The target is a ferrous iron transporter FeoA-like domain-containing protein from Chloroflexota.

Target sequence: MVLIDAECGQSVRIISYTGGHGVISKLRQLSLMPGDSVQIVKKAPLRGPVLIESQGRSVALGRGIAARVQVEVI

Starting minibinder: SEEEEEENLSEEDIKFAKLLRKMLRILIRRLIKKAIKKYPKKIKKIRKAFKKLKKTKKPMLKKRLKIWEALEDIAEELGEPVIVAVEEEEEDD

Predicted complex (target, then binder):
């Protein structure tokens, strides 16, 4: 499933990302690589960001990026 | 005050609105140099709206989300990743 479809409160593991090199590089800097797990904290209304928590950091992902991250529910 | 009637927010939504304000500031700072060159009217309008929101203590979640959406559109046009991380607290730079 894609990350944007996960429900608030779920923990998910990142499987893959399909997209540009710049996005992949940024995800790598934030330790959001395949095998990493994150918690879905908030899915903002009104086409807002998806908020996740990873390793003590809050990360907001644009909806376009959240639609391209493949995850599995843990 | 004059905008308090706009929002009926849960405690979680208030926390999110506060975090979103920090994330908006980071995204604006990241985009500003490129955006002022290619989309000067759009980015100037966004900065003005964000500055107006900073004057109020109200969460203004819907308005903050509208600013996020506008920034996301600009970032996509510029090829900038819309990924914003915030540590436990954000210090001035």
């Amino acid at each position: 499933m894609v990350l944007i479809d996960a429900e608030c409160g779920q923990s998910v593991r990142i499987i893959s990302y399909t997209g540009g090199h710049g996005v992949i590089s940024k995800l790598r800097q934030l330790s959001l690589m395949p095998g990493d797990s994150v918690q879905i904290v908030k899915k903002a209304p009104l086409r807002g960001p998806v908020l996740i928590e990873s390793q003590g950091r809050s990360v907001a992902l644009g909806r376009g990026i959240a639609a391209r991250v493949q995850v599995e529910v843990i | 005050s004059e905008e308090e009637e706009e929002e009926n927010l849960s405690e979680e939504d208030i926390k999110f609105a506060k975090l979103l304000r920090k994330m908006l500031r980071i995204l604006i700072r990241r985009l500003i140099k490129k955006a002022i060159k290619k989309y000067p009217k759009k980015i100037k309008k966004i900065r003005k709206a964000f500055k107006k929101l900073k004057k109020t203590k109200k969460p203004m979640l819907k308005k903050r989300l509208k600013i996020w959406e506008a920034l996301e559109d600009i970032a996509e046009e510029l090829g900038e990743p819309v990924i914003v991380a915030v540590e436990e607290e954000e210090e001035d730079d």

All structures and binding effects described here are computed predictions, not measurements.

Per the model, binding after the binder replacements D13V+L19Y falls far below that of the starting design, which remains the running best. Both sit in helix 2. Valine cannot keep the salt bridge from D13 to target K42, while Y19 meets target L51 and S58 as leucine did. The lost charge pair is a plausible cause, though the bulkier ring may share the blame.

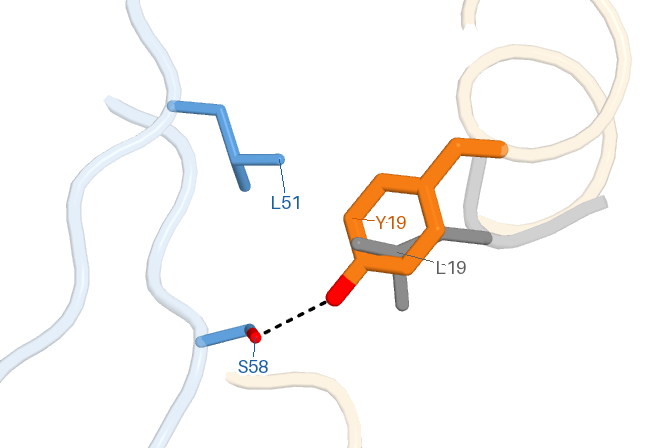
L19Y beside target L51 and S58, with the old side chain gray, the new one orange and target residues blue. These views use one predicted model apiece and draw its polar contacts as dashes; the text counts only contacts that most of the models share.

With L19F+E69R+P81S in place, predicted binding is weaker than for the running best. In a binder loop, S81 trades proline's contact with target V23 and K26 for a hydrogen bond to the target G22 backbone. In helix 4, R69 bonds to the backbone of target L46 but brings positive charge beside target R47. F19 keeps leucine's partners, while neighboring M23 loses several. No single cause is isolated.

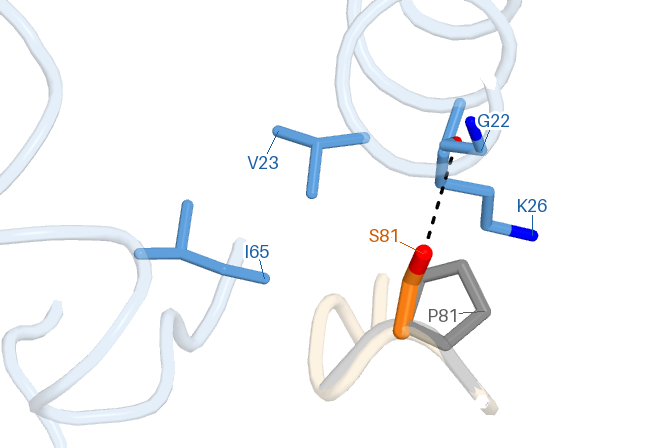
P81S near target G22, V23, K26 and I65.

The sequence containing L20R+R30E+I83L is predicted to bind far more loosely. The model cannot place it reliably, so its new contacts are unknown. Previously, L20 grazed target P49, R30 lay near the like-charged target K26, and I83 nestled among target K26, L27, L61 and I65. A charge at 20 or a reshaped side chain at 83 could disturb the fit.

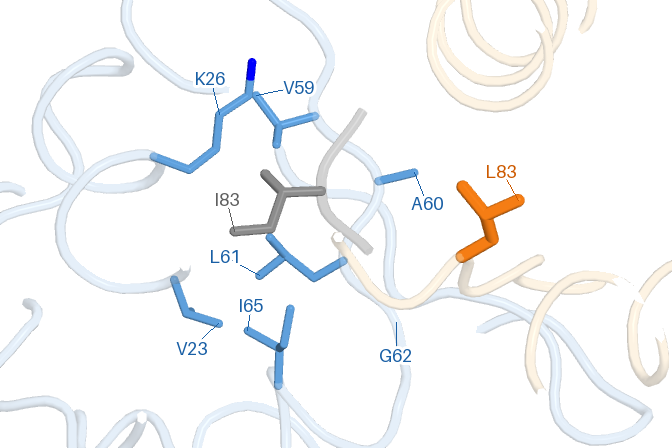
I83L, laid onto the earlier design's pose, near target K26, L61 and I65.

For the E72T+P81V variant, the modeled interface binds worse. E72 in helix 4 rests against target G62 and hydrogen-bonds to the backbone of target R63; threonine, probably too short to reach, makes no lasting contact. V81 stays against target V23 but exchanges target K26 for G22.

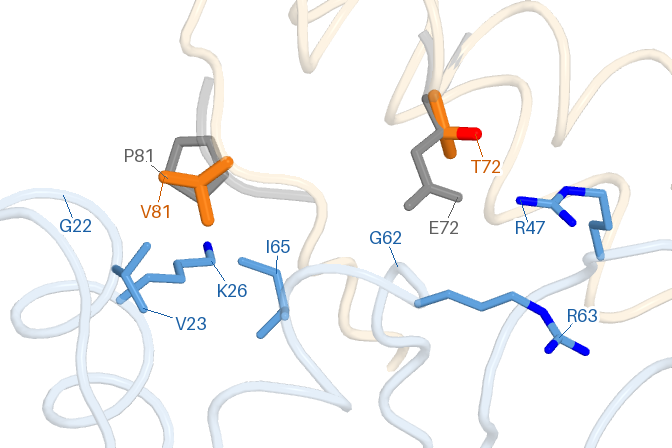
P81V and E72T with target G22, V23, K26, G62 and R63.

Modeling suggests that, upon L19V+R30L+E72Q, the binder loses affinity. The smaller V19 only brushes target L51 and S58, and binder K62 and L65 let go of target L46. Q72 hydrogen-bonds to the target backbone at R47 and R63, and leucine at 30 removes a like charge near target K26, but these apparently do not repay the lost packing.

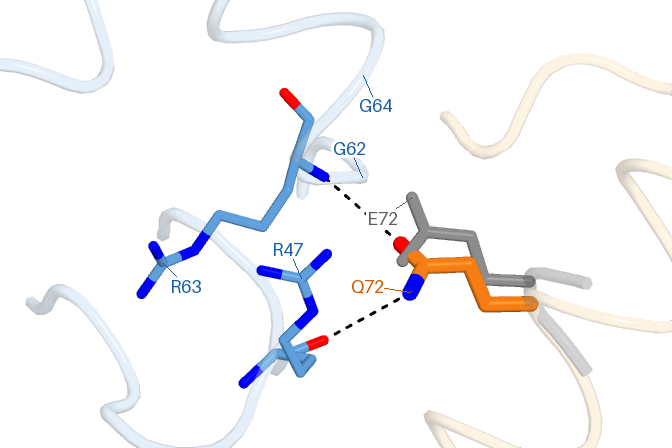
E72Q beside target R47, G62, R63 and G64.

After F16L+L65R+P81K, computed binding moves sharply downward. Without the aromatic ring, helix 2 position 16 no longer reaches target A44. R65 touches that alanine but abandons target P45 and L46, and K81 approaches the like-charged target R68. Binder E72 and D73 gain salt bridges to target R63, which seem a poor exchange for the nonpolar contacts.

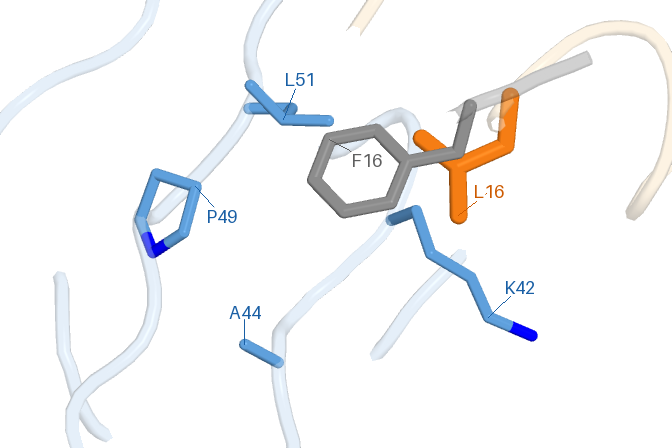
F16L with target K42, A44, P49 and L51.

With I83L+V86A in the binder's strand, binding is expected to be weaker than for the running best. L83 touches the same target residues as isoleucine, and A86 keeps the backbone hydrogen bond to target S58, but binder A85 loses target L30. Both replacements remove beta-branched side chains, which favor an extended backbone, so the strand may hold its shape less well.

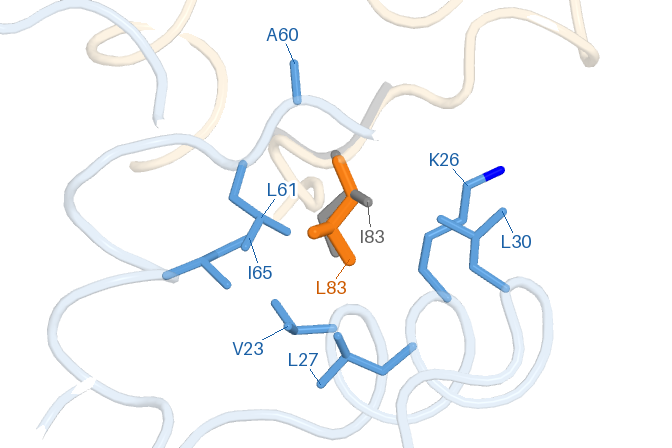
I83L among target K26, L27, L30, L61 and I65.

The sequence containing M23F+I83S binds much more loosely in the model. Small, polar serine only skims the largely hydrophobic patch that I83 filled, and binder A85 again parts from target L30. In helix 2, F23 retains target L51, S58 and A60 but not V59. Vacating the patch is the likelier cause, although the replacements are not separated.

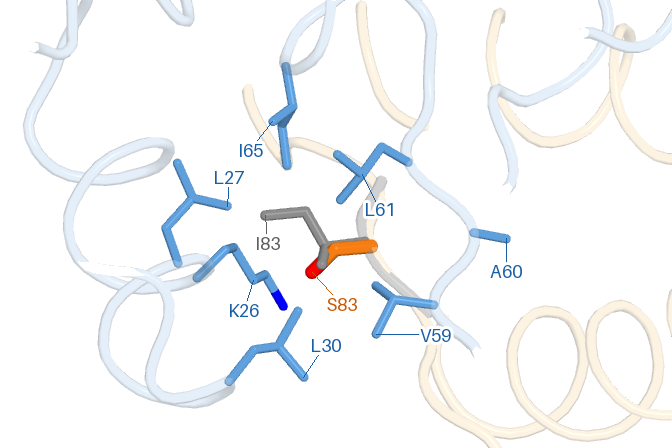
I83S facing target K26, L27, L30, L61 and I65.

For the A49L+M60N+E69A variant, the interface is predicted to bind about as well as before, and the replacements are not kept. Binder positions 49 and 60 make no stable target contact in either form. A69 still touches target R47, and binder D73 gains a salt bridge to that arginine, perhaps compensating for the removed glutamate.

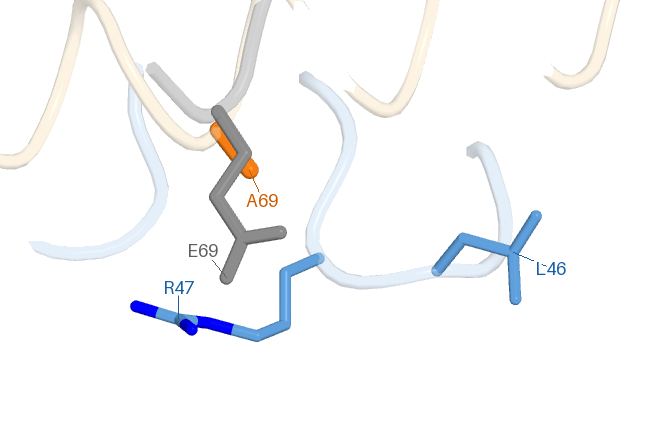
E69A next to target L46 and R47.

Upon F50Y+E87D, the binder roughly retains its modeled affinity, leaving the running best unchanged. Position 50 in helix 3 stays out of the interface, while D87 on the strand adds a salt bridge to target R57 without net benefit. Binder M23 loses target L51, S58 and V59, so that loss need not by itself signal a weaker design.

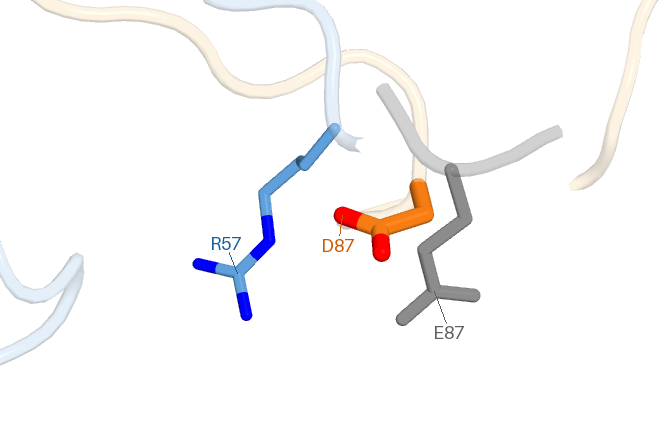
E87D beside target R57.

Per the model, binding after R30A+K62F drops steeply. A30 sheds the positive charge near target K26, and F62 in helix 4 lies against target L46 as lysine did. Binder P81 and I83 even gain contacts, with target I65 and L30 respectively. The contacts do not explain this result.

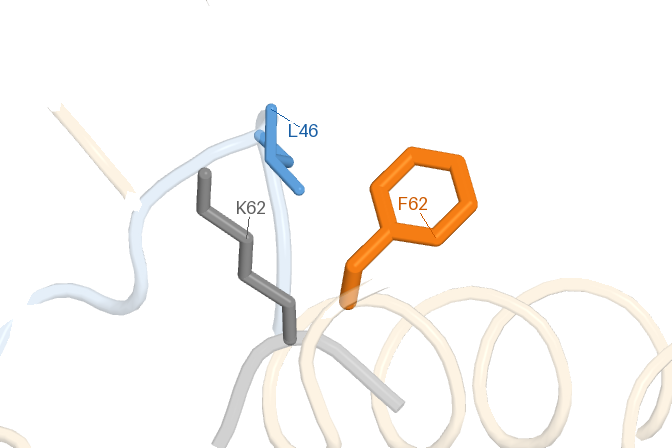
K62F against target L46.

With V84W+V86H in place, predicted binding is weaker. Both strand positions keep their backbone hydrogen bonds, to target A60 and S58 respectively, and W84 also leans on that alanine. However, binder F16 and M23 lose target L51, suggesting that larger side chains on the strand disturb the seating of helix 2.

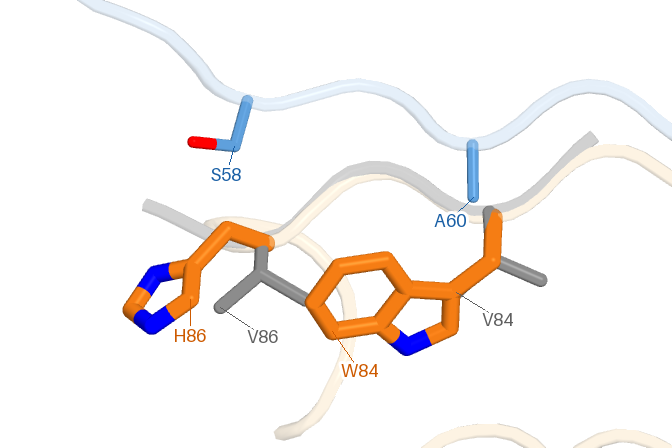
V84W and V86H alongside target S58 and A60.

The sequence containing L20K+M23E+E72D is computed to bind far more loosely, with no dependable placement on the target. M23 had covered target L51, S58, V59 and A60, a mostly nonpolar surface where burying glutamate should be costly. K20 adds charge where leucine grazed target P49, and D72 shortens a hydrogen-bonding side chain. Any of these could contribute.

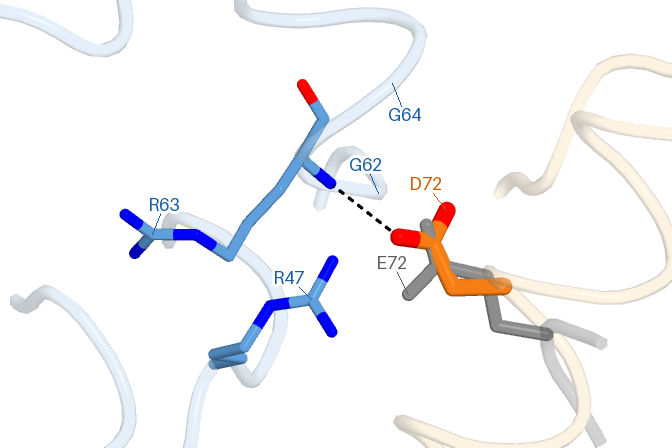
E72D with target R47, G62, R63 and G64.

For the V84F+V86Q variant, the predicted interface binds worse. The backbone bonds to target A60 and S58 survive, while helix 2 contacts shift: binder F16 and L20 gain target P49, and M23 loses several partners. Both double replacements of these valines fare poorly, which suggests that compact, beta-branched residues suit this strand.

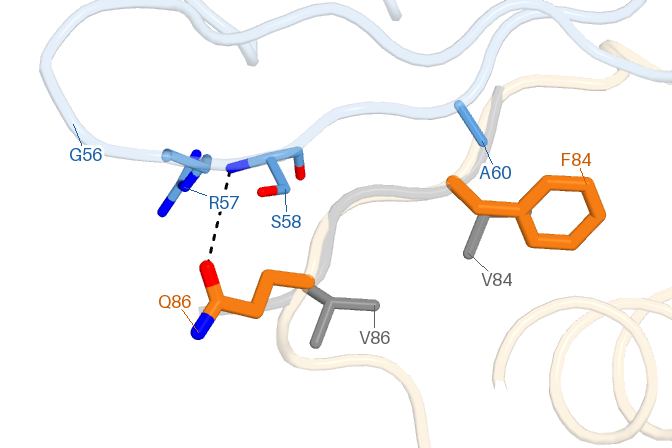
V84F and V86Q alongside target G56, R57, S58 and A60.

Modeling suggests that, upon K62R+E87P+E88K, the binder gains affinity, and this variant becomes the running best. E88, just past the strand, had no lasting target contact. K88 forms a salt bridge with target E53 and a backbone hydrogen bond with target G56. P87 only brushes target G56 and R57, and R62 keeps the contact with target L46. Extending the interface with a complementary charge is the likeliest explanation, though all three replacements carry forward together and none is tested alone.

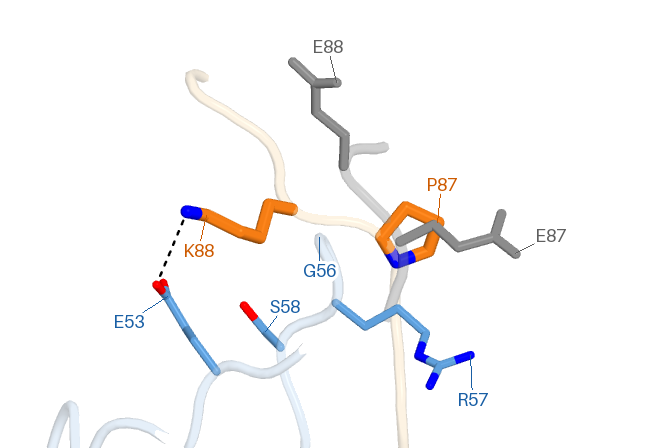
E88K and E87P with target E53, G56, R57 and S58.

After E69A+E76N, computed binding moves upward from the running best, and both helix 4 replacements are kept. E69 had been forming a salt bridge with target R47; now A69 rests against that arginine while binder D73 supplies the bridge. N76 gives up a faint contact with target G64. Because E69A appeared earlier in a neutral variant, the gain may depend on E76N or on the changed background, perhaps through less crowding of negative charges along the helix.

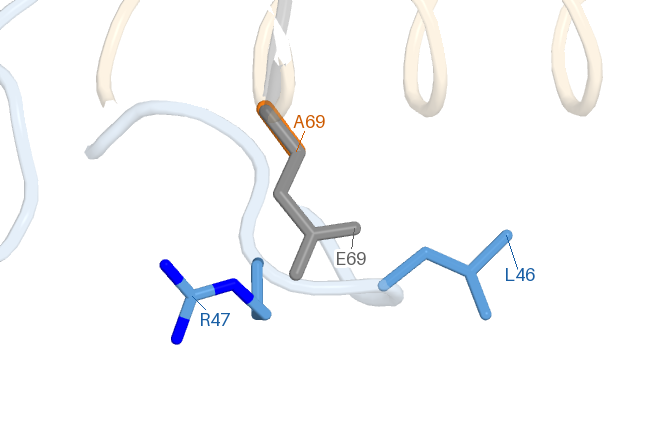
E69A beside target L46 and R47.

With K66R+I83A in place, modeled binding is weaker than for the running best. Position 66 in helix 4 does not engage the target with either side chain. A83 keeps target K26 but cannot reach L27, L61 or I65, probably leaving that patch underfilled. Binder A85 and K88 also lose some of their packing.

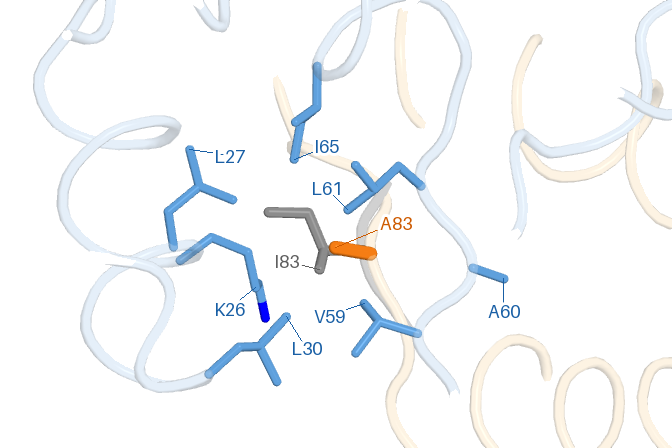
I83A facing target K26, L27, L61 and I65.

The sequence containing E5A+I83A is also predicted to bind more loosely. Position 5 in helix 1 lies outside the interface, and A83 again loses target L27, L61 and I65. Since the same outcome follows with a different noncontacting companion, I83A is very likely responsible.

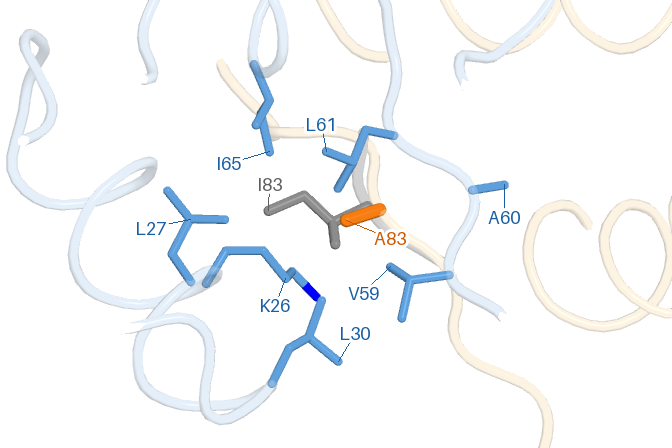
I83A with target K26, L27, L30, L61 and I65.

The best design overall carries K62R+E69A+E76N+E87P+E88K. It is predicted to bind far better than the start, with a confidently modeled interface.

Final sequence: SEEEEEENLSEEDIKFAKLLRKMLRILIRRLIKKAIKKYPKKIKKIRKAFKKLKKTKKPMLRKRLKIWAALEDIANELGEPVIVAVPKEEEDD

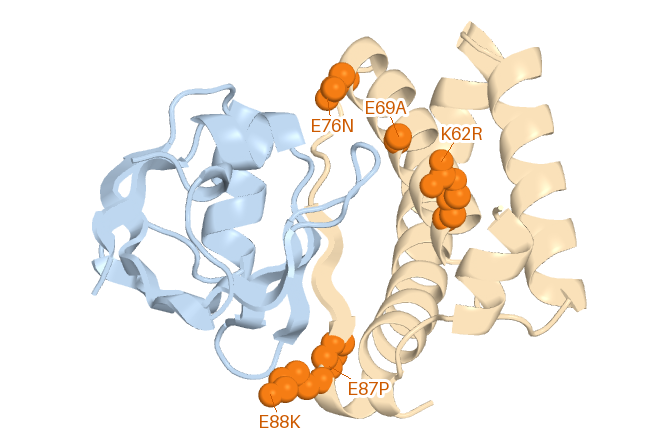
The final complex, with the target pale blue, the binder pale orange and side chains that differ from the start as orange spheres.

Against this target, the predictions favor a binder that pairs its backbone with target G62, A60 and S58, here through V82, V84 and V86. Valine is preferred at 84 and 86 over the alternatives tried, even though those keep the hydrogen bonds. The clearest side-chain preference is isoleucine at 83, filling the patch formed by target K26, L27, L61 and I65. Every variant with leucine, serine or alanine there has weaker predicted binding.

Beside the strand, the favored design supplies nonpolar cover from its helices. Binder F16, L19 and M23 cover the surface around target L51 and S58, while binder L65 and W68 meet the target loop from P45 to P49, and P81 sits against target V23. Polar partners surround this core: binder D13 for target K42, D73 for target R47 with a small alanine at 69, a long glutamate at 72 for the target R63 backbone, and K88 for target E53.

The predictions argue against shrinking the hydrophobic anchors or giving them a charge, and against aromatic rings at binder positions 19, 62 and 84, although this evidence comes from combined replacements. An added salt bridge does not guarantee a predicted gain. The favored variants leave the hydrophobic core in place and adjust the charges at its edge.